The target is an OsmC family peroxiredoxin from Synechococcaceae: MSERTFRFRLRSSHRPPERNTTDLVVEFLSDSGLWEPQQLSLTMPGFRIYLISLLLCQHFYLVANAREKAIPLQEVQADFNVTTSSDWIIASVEGNFGIRLDPGAAPSEDAIAYMQERMKLCPISRNLPETVAKSISLNNLG

The starting binder is an antibody Fv: VH: EVKLQESGPSLVKPSQTLSLTCSVTGDSVTNIALSWIRQFPGNRLEYMGFVTSDLGPRYNPSLKSRISITRDTSKNQYYLDLNSVTTEDTAVYYCANLSLSYWGQGTTVTVSS VL: DIELTQSPATLSVTPGNSVSISCRASQSVSDENGVNYLFWYQQKSHESPRLLIKYASELVSGIPSRFSGSGSGTDFTLSINSVETEDLAVYFCQQDRSSPETFGGGTKLEIK

Predicted structure:
């Protein structure tokens, strides 16, 4: 097994009127199988910072574009998976996002498609080499 | 294939309420986020408002207390009501999706005594 | 509100020649990462608007490659290389950076 796998998960809260990101938590799955909360620091491994920044960039575009269209975003959850070669060359990036809206609301398929398209505008994702398999999914958590 | 079709009266008197329907075929209104746009004589386009969830629509502030966008899932339709119209509301009215990538054919409404 | 000013208001061209249409925004329609929330539409007589260009420069699938878009910030251009008679239409820019969404006043392209 020469491939390496890096797994993150994210959750965040959003409340009216501004819907700014609050209660943001990013966790990394350690070699011991434990989910460890991440706090960015200048002493972190640069590759870890790079992967977290990619996740946060996709999350930013989700939140900002939802806010612009007055989509009543309450919660975001995400599973973010990156695979690399044994030489740490990124092979795939998979972002699986889930959203929950205010009680009594459900996003239309058009609203989900809109947010998902806007998440792909993330400049960090767009700067990945064409050889990298990239996917972003967005689902209603209910 | 999703299709949008506007319908309603072609003539409305000043001070009355303009009521239009956008009929959706090929998909459910619960899957469509809908915008209303109007085009004045002379080509100028104005974005009127949109809906992206069941919690309600978002309106252009220029139209705020006069406009209402609603829907009826059983009829698969969206509605536009514009209160207290004047001759300045004479326009072609369009419905379209959220990203404005597909539009209805438009319906012409004249406000005149 | 972000005002979009298009120029010229009317443009007349011989088929096969190229044209450019300008759209100037009253404030930037770009985000901090350089994404441009500027869109171009074509409206032929008695038809609804048709989306041509997304995000200033991204050609919509099915639109002829003679159409292209460029620009950033407040200044944008729609270009039509080797105009064809079917390109007779009014062209609009539209911004989706800030609510309310707004449109330019339109540019009427006439074919000689």
């Amino acid at each position: 097994m020469s491939e390496r796998t890096f797994r993150f998960r994210l959750r965040s809260s959003h409340r009216p009127p501004e819907r700014n990101t609050t209660d943001l938590v990013v966790e990394f799955l350690s070699d011991s199988g434990l989910w460890e909360p991440q706090q960015l620091s200048l002493t972190m491994p640069g590759f870890r910072i790079y992967l977290i920044s990619l996740l946060l960039c996709q999350h930013f575009y989700l939140v900002a574009n939802a806010r612009e269209k007055a989509i009543p975003l309450q919660e975001v959850q995400a599973d973010f998976n990156v695979t690399t070669s044994s030489d740490w060359i990124i092979a795939s990036v998979e972002g699986n996002f889930g959203i929950r809206l205010d009680p009594g609301a459900a996003p239309s398929e058009d609203a989900i498609a809109y947010m998902q398209e806007r998440m792909k505008l993330c400049p960090i994702s767009r700067n990945l080499p064409e050889t990298v398999a990239k996917s972003i999914s967005l689902n209603n958590l209910g | 294939e999703v299709k949008l079709q506007e319908s309603g009266p072609s003539l409305v008197k000043p001070s009355q309420t303009l009521s239009l329907t956008c009929s959706v075929t090929g998909d459910s209104v619960t899957n469509i986020a809908l915008s209303w746009i109007r085009q004045f004589p002379g080509n100028r386009l104005e974005y009127m408002g949109f809906v992206t969830s069941d919690l309600g629509p978002r309106y252009n502030p220029s139209l705020k207390s006069r406009i209402s966008i609603t829907r009826d899932t059983s009829k698969n339709q969206y509605y536009l009501d514009l209160n207290s119209v004047t001759t300045e509301d004479t326009a072609v009215y369009y419905c379209a999706n959220l990203s404005l990538s597909y539009w209805g054919q438009g319906t012409t409404v004249t406000v005149s005594s | 509100d972000i005002e979009l000013t298009q120029s010229p208001a009317t443009l007349s061209v011989t088929p096969g020649n190229s044209v450019s249409i300008s759209c100037r925004a009253s404030q930037s329609v770009s985000d901090e990462n350089g994404v441009n929330y500027l869109f171009w539409y074509q409206q032929k007589s008695h038809e609804s608007p048709r989306l041509l260009i997304k995000y200033a420069s991204e050609l919509v699938s099915g639109i002829p490659s003679r159409f292209s878009g460029s620009g950033s910030g407040t200044d944008f251009t729609l270009s039509i290389n080797s105009v064809e008679t079917e390109d007779l239409a009014v062209y609009f820019c539209q911004q989706d950076r800030s609510s309310p969404e707004t449109f330019g006043g339109g540019t009427k392209l006439e074919i000689k």

Residues are numbered sequentially along each chain, not by an antibody scheme. Binder residues carry a VH or VL label, and all others belong to the target. Every structure and outcome here was computed, and none rests on a binding measurement.

The site combined a helical surface, including the target's Y61, E68, K69, D110, Y114, E117, R118 and L121, with loops at A70 to P72 and D102 to S108. In the starting model, VH lay against the loops and the area around D110, while VL covered much of the helical surface. The two chains met at K69. Each step was compared with the parent, meaning the best design up to that point.

The first step, VL Y55→A, was computed to be neutral. This CDR-L2 tyrosine had hydrogen-bonded to the target's R118 and rested against both R118 and L121. Alanine only grazed L121, and VL Y37 also lost its packing on R118, while VL V35 picked up P123. Removing so much for no visible cost suggests that the ring was less important than it looked. The parent was kept.

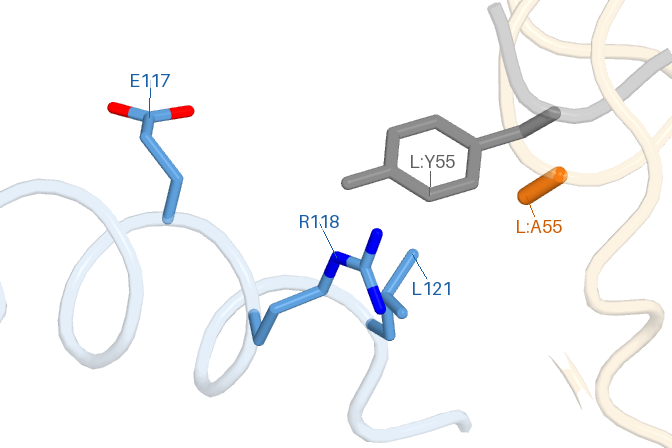
VL Y55→A near the target's E117, R118 and L121, with the old side chain in gray, the new one in orange and target residues in blue. Here and below, any dashes link polar atoms that lie close in one sampled model; the text follows the consensus of the predictions, so the two can differ.

VH T30→L + VH L55→R was computed to be favorable, and became the new parent. In CDR-H1, the leucine at VH 30 remained at the fringe, brushing the target's E109 as well as S108. In CDR-H2, VH L55 had packed against P72, D102 and A105. Arginine kept P72 and A105 and added a hydrogen bond to the backbone of P103, while VH T52 gained backbone hydrogen bonds with S108. Arginine may suit this loop because its long stem can pack while its tip reaches an exposed carbonyl, though this step alone could not divide the credit.

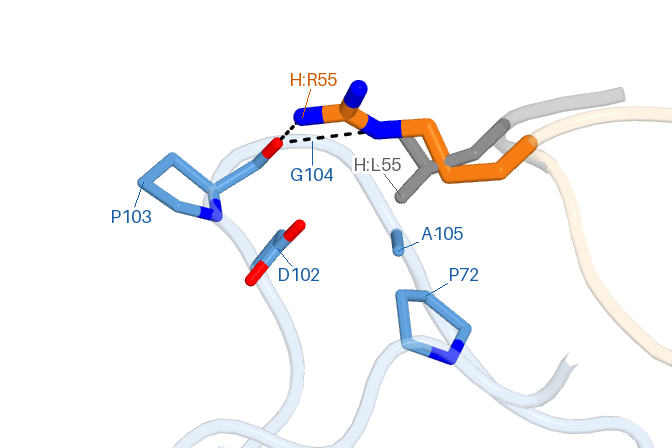
VH L55→R beside the target's P72, D102, P103, G104 and A105.

The pair VH L30→I + VL F39→W came out strongly unfavorable in the computation and was dropped. Isoleucine still skimmed the target's S108 but no longer E109. Tryptophan, in CDR-L1, had only the faint contact with R118 that phenylalanine had, and VH A33 gained a hydrogen bond to S108. These small shifts do not explain the result. The larger ring may have crowded its neighbors, but neither change was tested alone.

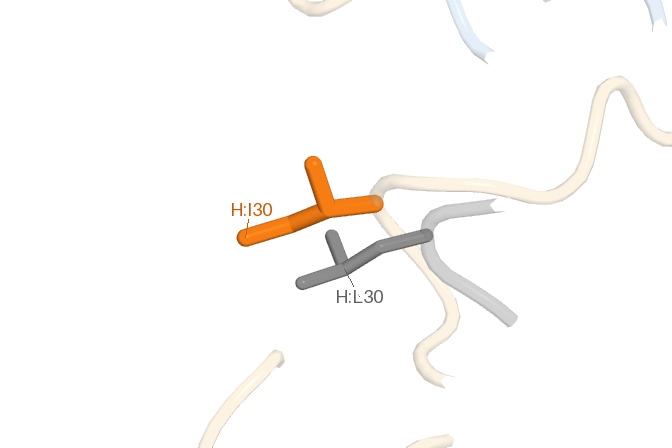
VH L30→I, with no target residue close enough to be drawn.

Also computed to be strongly unfavorable was VH N31→R + VL S99→Y. VH N31 had packed on the target's E109 and made a backbone-to-backbone hydrogen bond with D110. Arginine lay against S108 instead, and the surrounding hydrogen bonds rearranged, with VH A33 switching from D110 to S108. In CDR-L3, tyrosine lost the backbone hydrogen bond that VL S99 had made to E68. Either larger side chain could have disturbed a close backbone approach, and both were discarded.

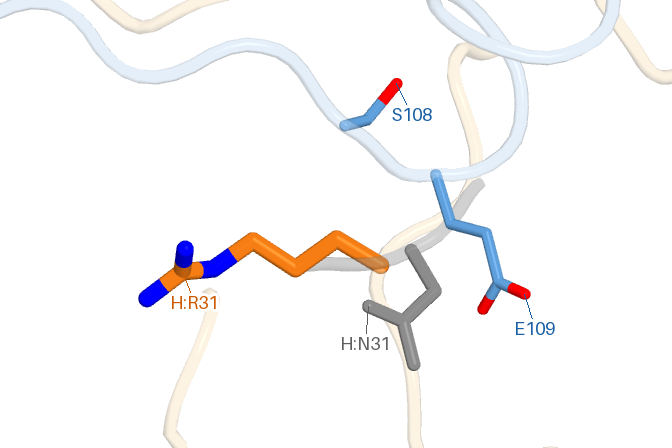
VH N31→R with the target's S108 and E109.

VH D54→G made no appreciable computed difference. The CDR-H2 aspartate had shared a backbone-to-backbone hydrogen bond with the target's A106, whereas glycine only lightly touched G104, A105 and A106. Neither the acid nor that bond appeared essential, and the parent stayed as it was.

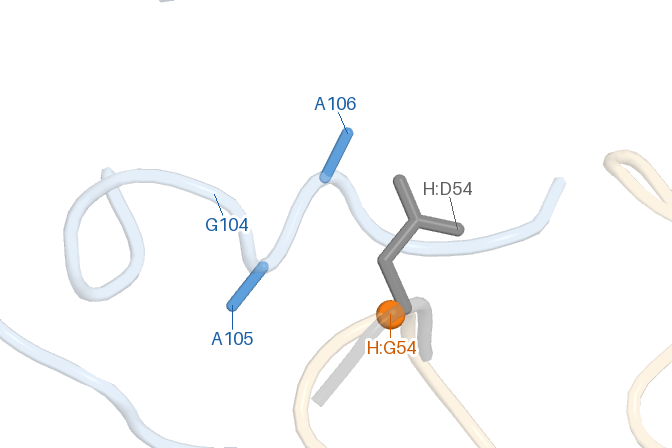
VH D54→G alongside the target's G104, A105 and A106.

The computed effect of VL Y37→D was unfavorable. This CDR-L1 tyrosine had packed on the target's R118, and aspartate replaced that packing with a salt bridge. But VL Y55 lost its hydrogen bond to R118, VL E58 ended up near the like-charged E117, and VH gave up contacts with D110 and S108. New contacts from VL N33 to Y61 and R126 did not make up for this. Since R118 was already paired with VL D96, a second acid may have offered less than a ring covering the side chain. Tyrosine was retained.

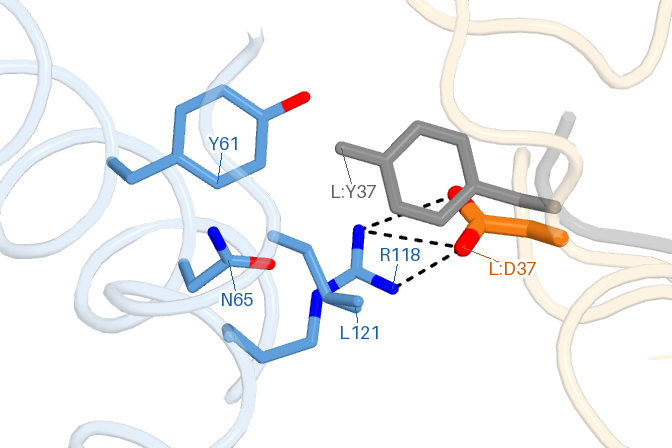
VL Y37→D among the target's Y61, N65, R118 and L121.

VH L98→P was computed to be highly unfavorable and was not kept. The leucine, in the short CDR-H3, had nestled against the target's K69 and Y114. With proline, the complex could not be modelled reliably, so there were no new contacts to interpret. Proline has less reach, lacks a backbone NH and restricts the chain, any of which could have upset this central loop.

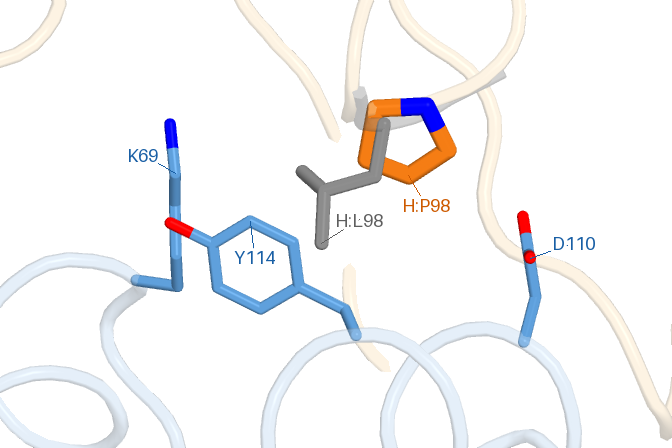
VH L98→P, laid onto the parent's pose, with the target's K69, D110 and Y114.

Next door, VH N97→R was computed to be favorable and was carried forward. Asparagine had hardly reached the target's D110, but arginine formed a salt bridge with it. VH T52 lost its packing on I71 along the way. The likely reason for the gain is that a longer, positively charged side chain supplied a partner to an acid that VH had been holding largely through its backbone.

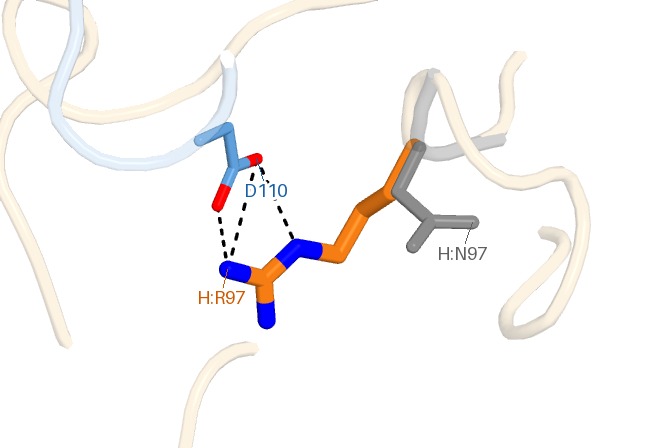
VH N97→R and the target's D110.

Swapping one basic residue for another, VH R58→K, was computed to be neutral. The CDR-H2 arginine had hydrogen-bonded to the backbone of the target's R67 and E68 and packed on A70. Lysine kept only the packing, which suggests that those hydrogen bonds added little on balance. Arginine stayed in the parent.

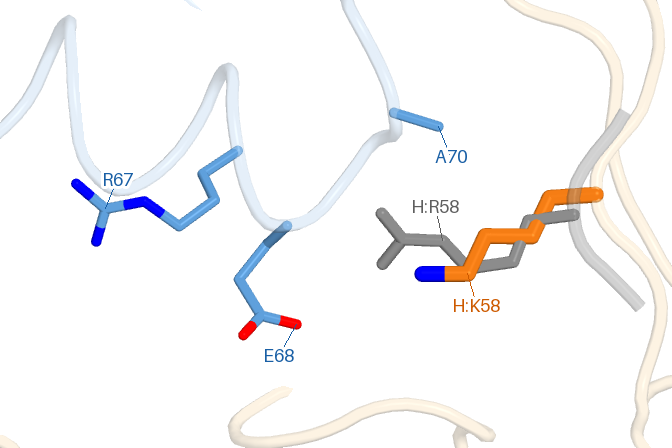
VH R58→K next to the target's R67, E68 and A70.

For VL S98→G, the computed outcome was unfavorable. Serine had made only glancing contact with the target's E68, and glycine made no consistent contact at all. So small a loss hardly accounts for the outcome. Glycine may have loosened CDR-L3, which carried the salt bridges to K69, and the change was set aside.

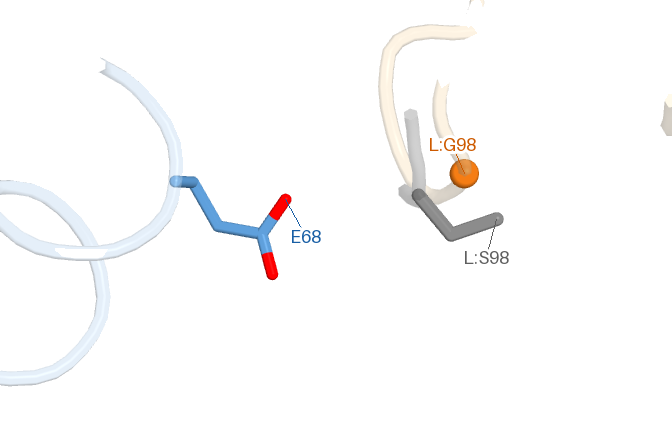
VL S98→G near the target's E68.

VH L98→I left the computed result essentially unchanged. Isoleucine packed on the target's K69 and Y114 just as leucine had. Together with the proline result, this suggests that the position wanted a medium-sized aliphatic side chain on an ordinary backbone, with the branching pattern mattering little. Leucine remained.

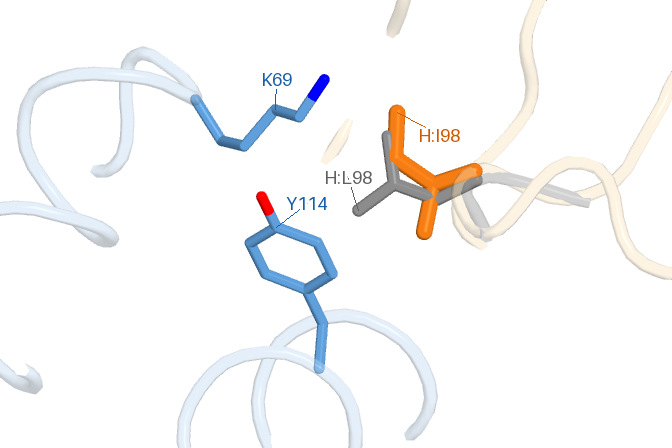
VH L98→I against the target's K69 and Y114.

VL D96→I was computed to be severely unfavorable. From CDR-L3, the aspartate had formed salt bridges with the target's K69 and R118 and a hydrogen bond with Y114. The isoleucine variant gave no trustworthy model of the complex. An acid between two basic side chains can offset both charges, and a hydrocarbon there would probably leave them poorly satisfied. The aspartate was kept.

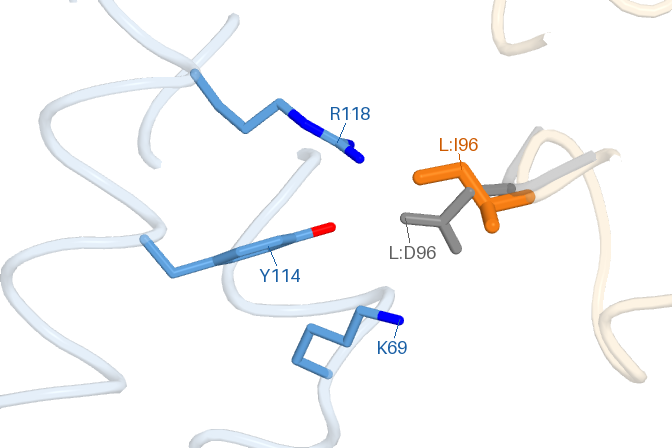
VL D96→I, placed on the parent's pose, with the target's K69, Y114 and R118.

The reversion VH L30→T was computed to be neutral, so the parent kept its leucine. Threonine brushed the target's S108 and lost the faint contact with E109, while VL S99 gained a hydrogen bond to E68. Because undoing this change cost nothing evident, the earlier gain from VH T30→L + VH L55→R probably came mainly from the arginine.

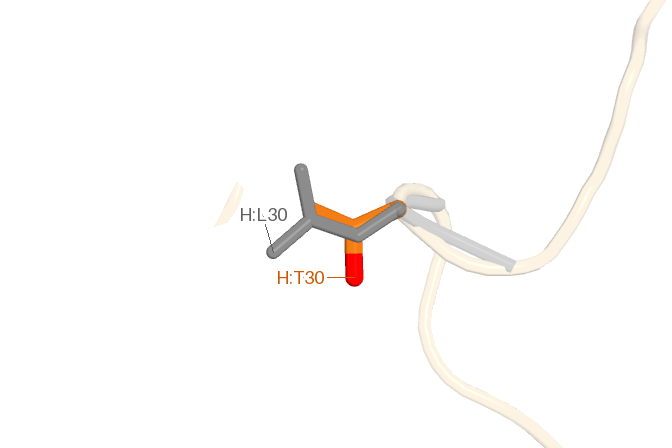
VH L30→T, with no target residue near enough to appear.

On its own, VH N31→L was computed to be strongly unfavorable and was discarded. In the parent, the asparagine packed on the target's E109, and its backbone hydrogen-bonded to the backbones of E109 and D110. With leucine, no dependable pose emerged. Although those bonds did not use the side chain, asparagine may have supported the loop shape that allowed them. That would also fit the earlier paired step with arginine here.

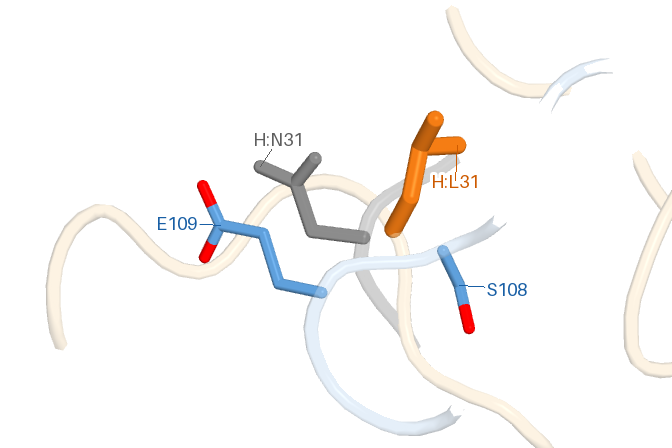
VH N31→L beside the target's S108 and E109.

VH F50→L was computed to be favorable and entered the parent. At the base of CDR-H2, phenylalanine had packed on the target's K69 and A70, while leucine touched only K69. VH T52 traded a hydrogen bond to the K69 backbone for renewed packing on I71, and VL Y55 gained a hydrogen bond to E117. The smaller side chain may have let the Fv settle more comfortably while still covering the lysine's hydrocarbon stem.

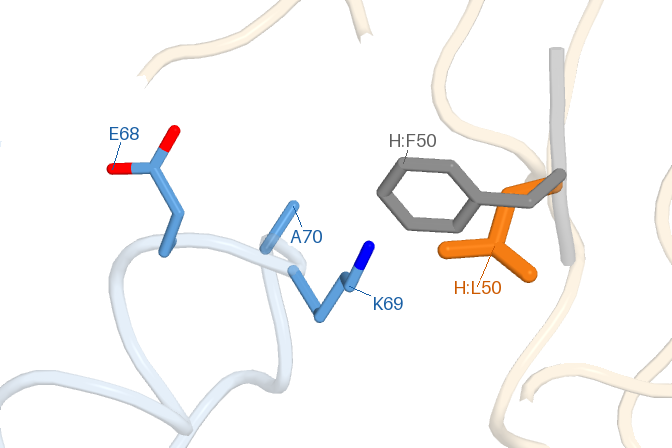
VH F50→L with the target's E68, K69 and A70.

The combination VH S53→N + VH D54→E was strongly unfavorable by computation and was not adopted. Serine had sat lightly against the target's loops, and aspartate had hydrogen-bonded to the A106 backbone. Now asparagine bonded to that backbone, while glutamate packed on P72, L101 and P107 and hydrogen-bonded to S108. Elsewhere, however, VH A33, VH L50 and VH T52 lost their packing on D110, K69 and I71, respectively. The added bulk may have won local contacts by displacing more useful ones, though neither change can be singled out.

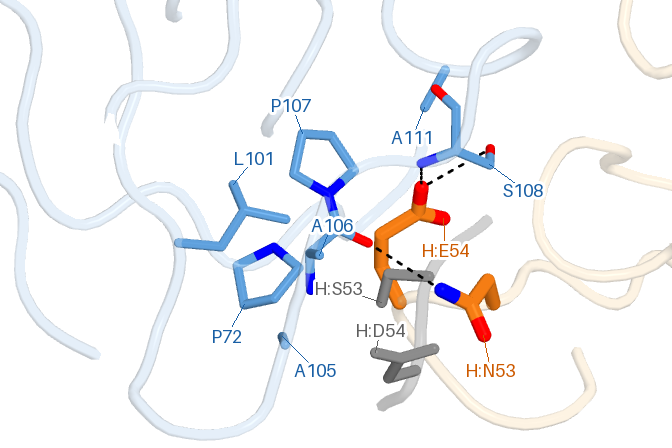
VH S53→N + VH D54→E among the target's P72, L101, A105, A106, P107, S108 and A111.

VH I32→L was computed to be strongly unfavorable, and isoleucine stayed. This CDR-H1 residue had only skirted the target's S108 and D110, whereas leucine packed on D110. Meanwhile VH N31 lost its packing on E109 and its backbone bond with D110, and VH L50 came away from K69. The same pair of isomers had been interchangeable at VH 98, but here isoleucine's shape seems to have helped position its neighbors.

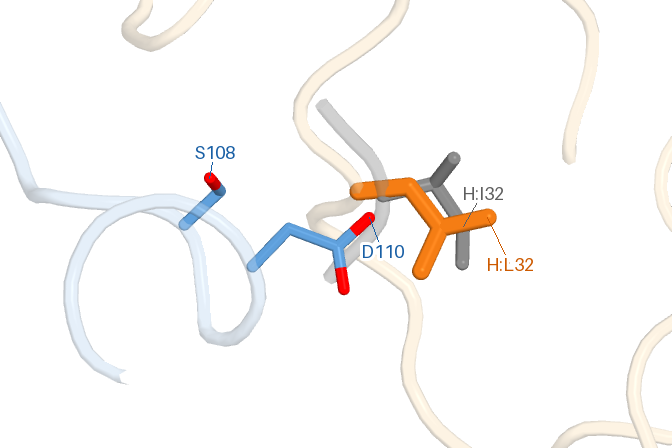
VH I32→L near the target's S108 and D110.

The best design overall carried VH T30→L + VH F50→L + VH L55→R + VH N97→R, with VL unchanged. It was computed to be far more favorable than the start, and its interface was predicted with confidence.

Its sequence was: VH: EVKLQESGPSLVKPSQTLSLTCSVTGDSVLNIALSWIRQFPGNRLEYMGLVTSDRGPRYNPSLKSRISITRDTSKNQYYLDLNSVTTEDTAVYYCARLSLSYWGQGTTVTVSS VL: DIELTQSPATLSVTPGNSVSISCRASQSVSDENGVNYLFWYQQKSHESPRLLIKYASELVSGIPSRFSGSGSGTDFTLSINSVETEDLAVYFCQQDRSSPETFGGGTKLEIK

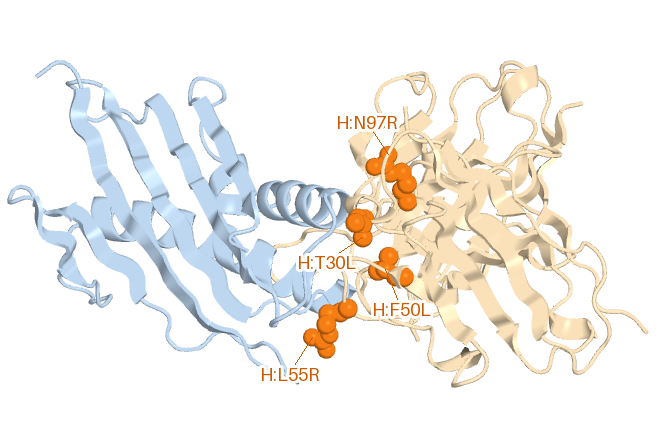
The whole final complex, with the target in pale blue, the binder in pale orange and the side chains that differ from the start as orange spheres.

For this target, the predictions favor a binder organized around the target's K69, R118 and D110. They favor an acid at VL 96 between the two basic residues, and an arginine at VH 97 to pair with D110. Around K69 they favor moderate aliphatic packing, with leucine at VH 50 and leucine or isoleucine at VH 98. Over R118, tyrosine at VL 37 is preferred to another acid, and arginine at VH 55 probably suits the loop around P103.

The predictions also favor preserving the residues that appear to shape the binder's loops: VH N31 and VH I32 opposite the target's E109 and D110, and VL S98 in CDR-L3. There was more latitude at VL 55, VH 58 and VH 30, and VH 54 tolerated glycine. The things to avoid are proline at VH 98, a hydrophobic replacement for VL D96, enlarging VH 53 and VH 54 together, and more generally, changes that gain a local contact while pulling VH away from K69 and D110.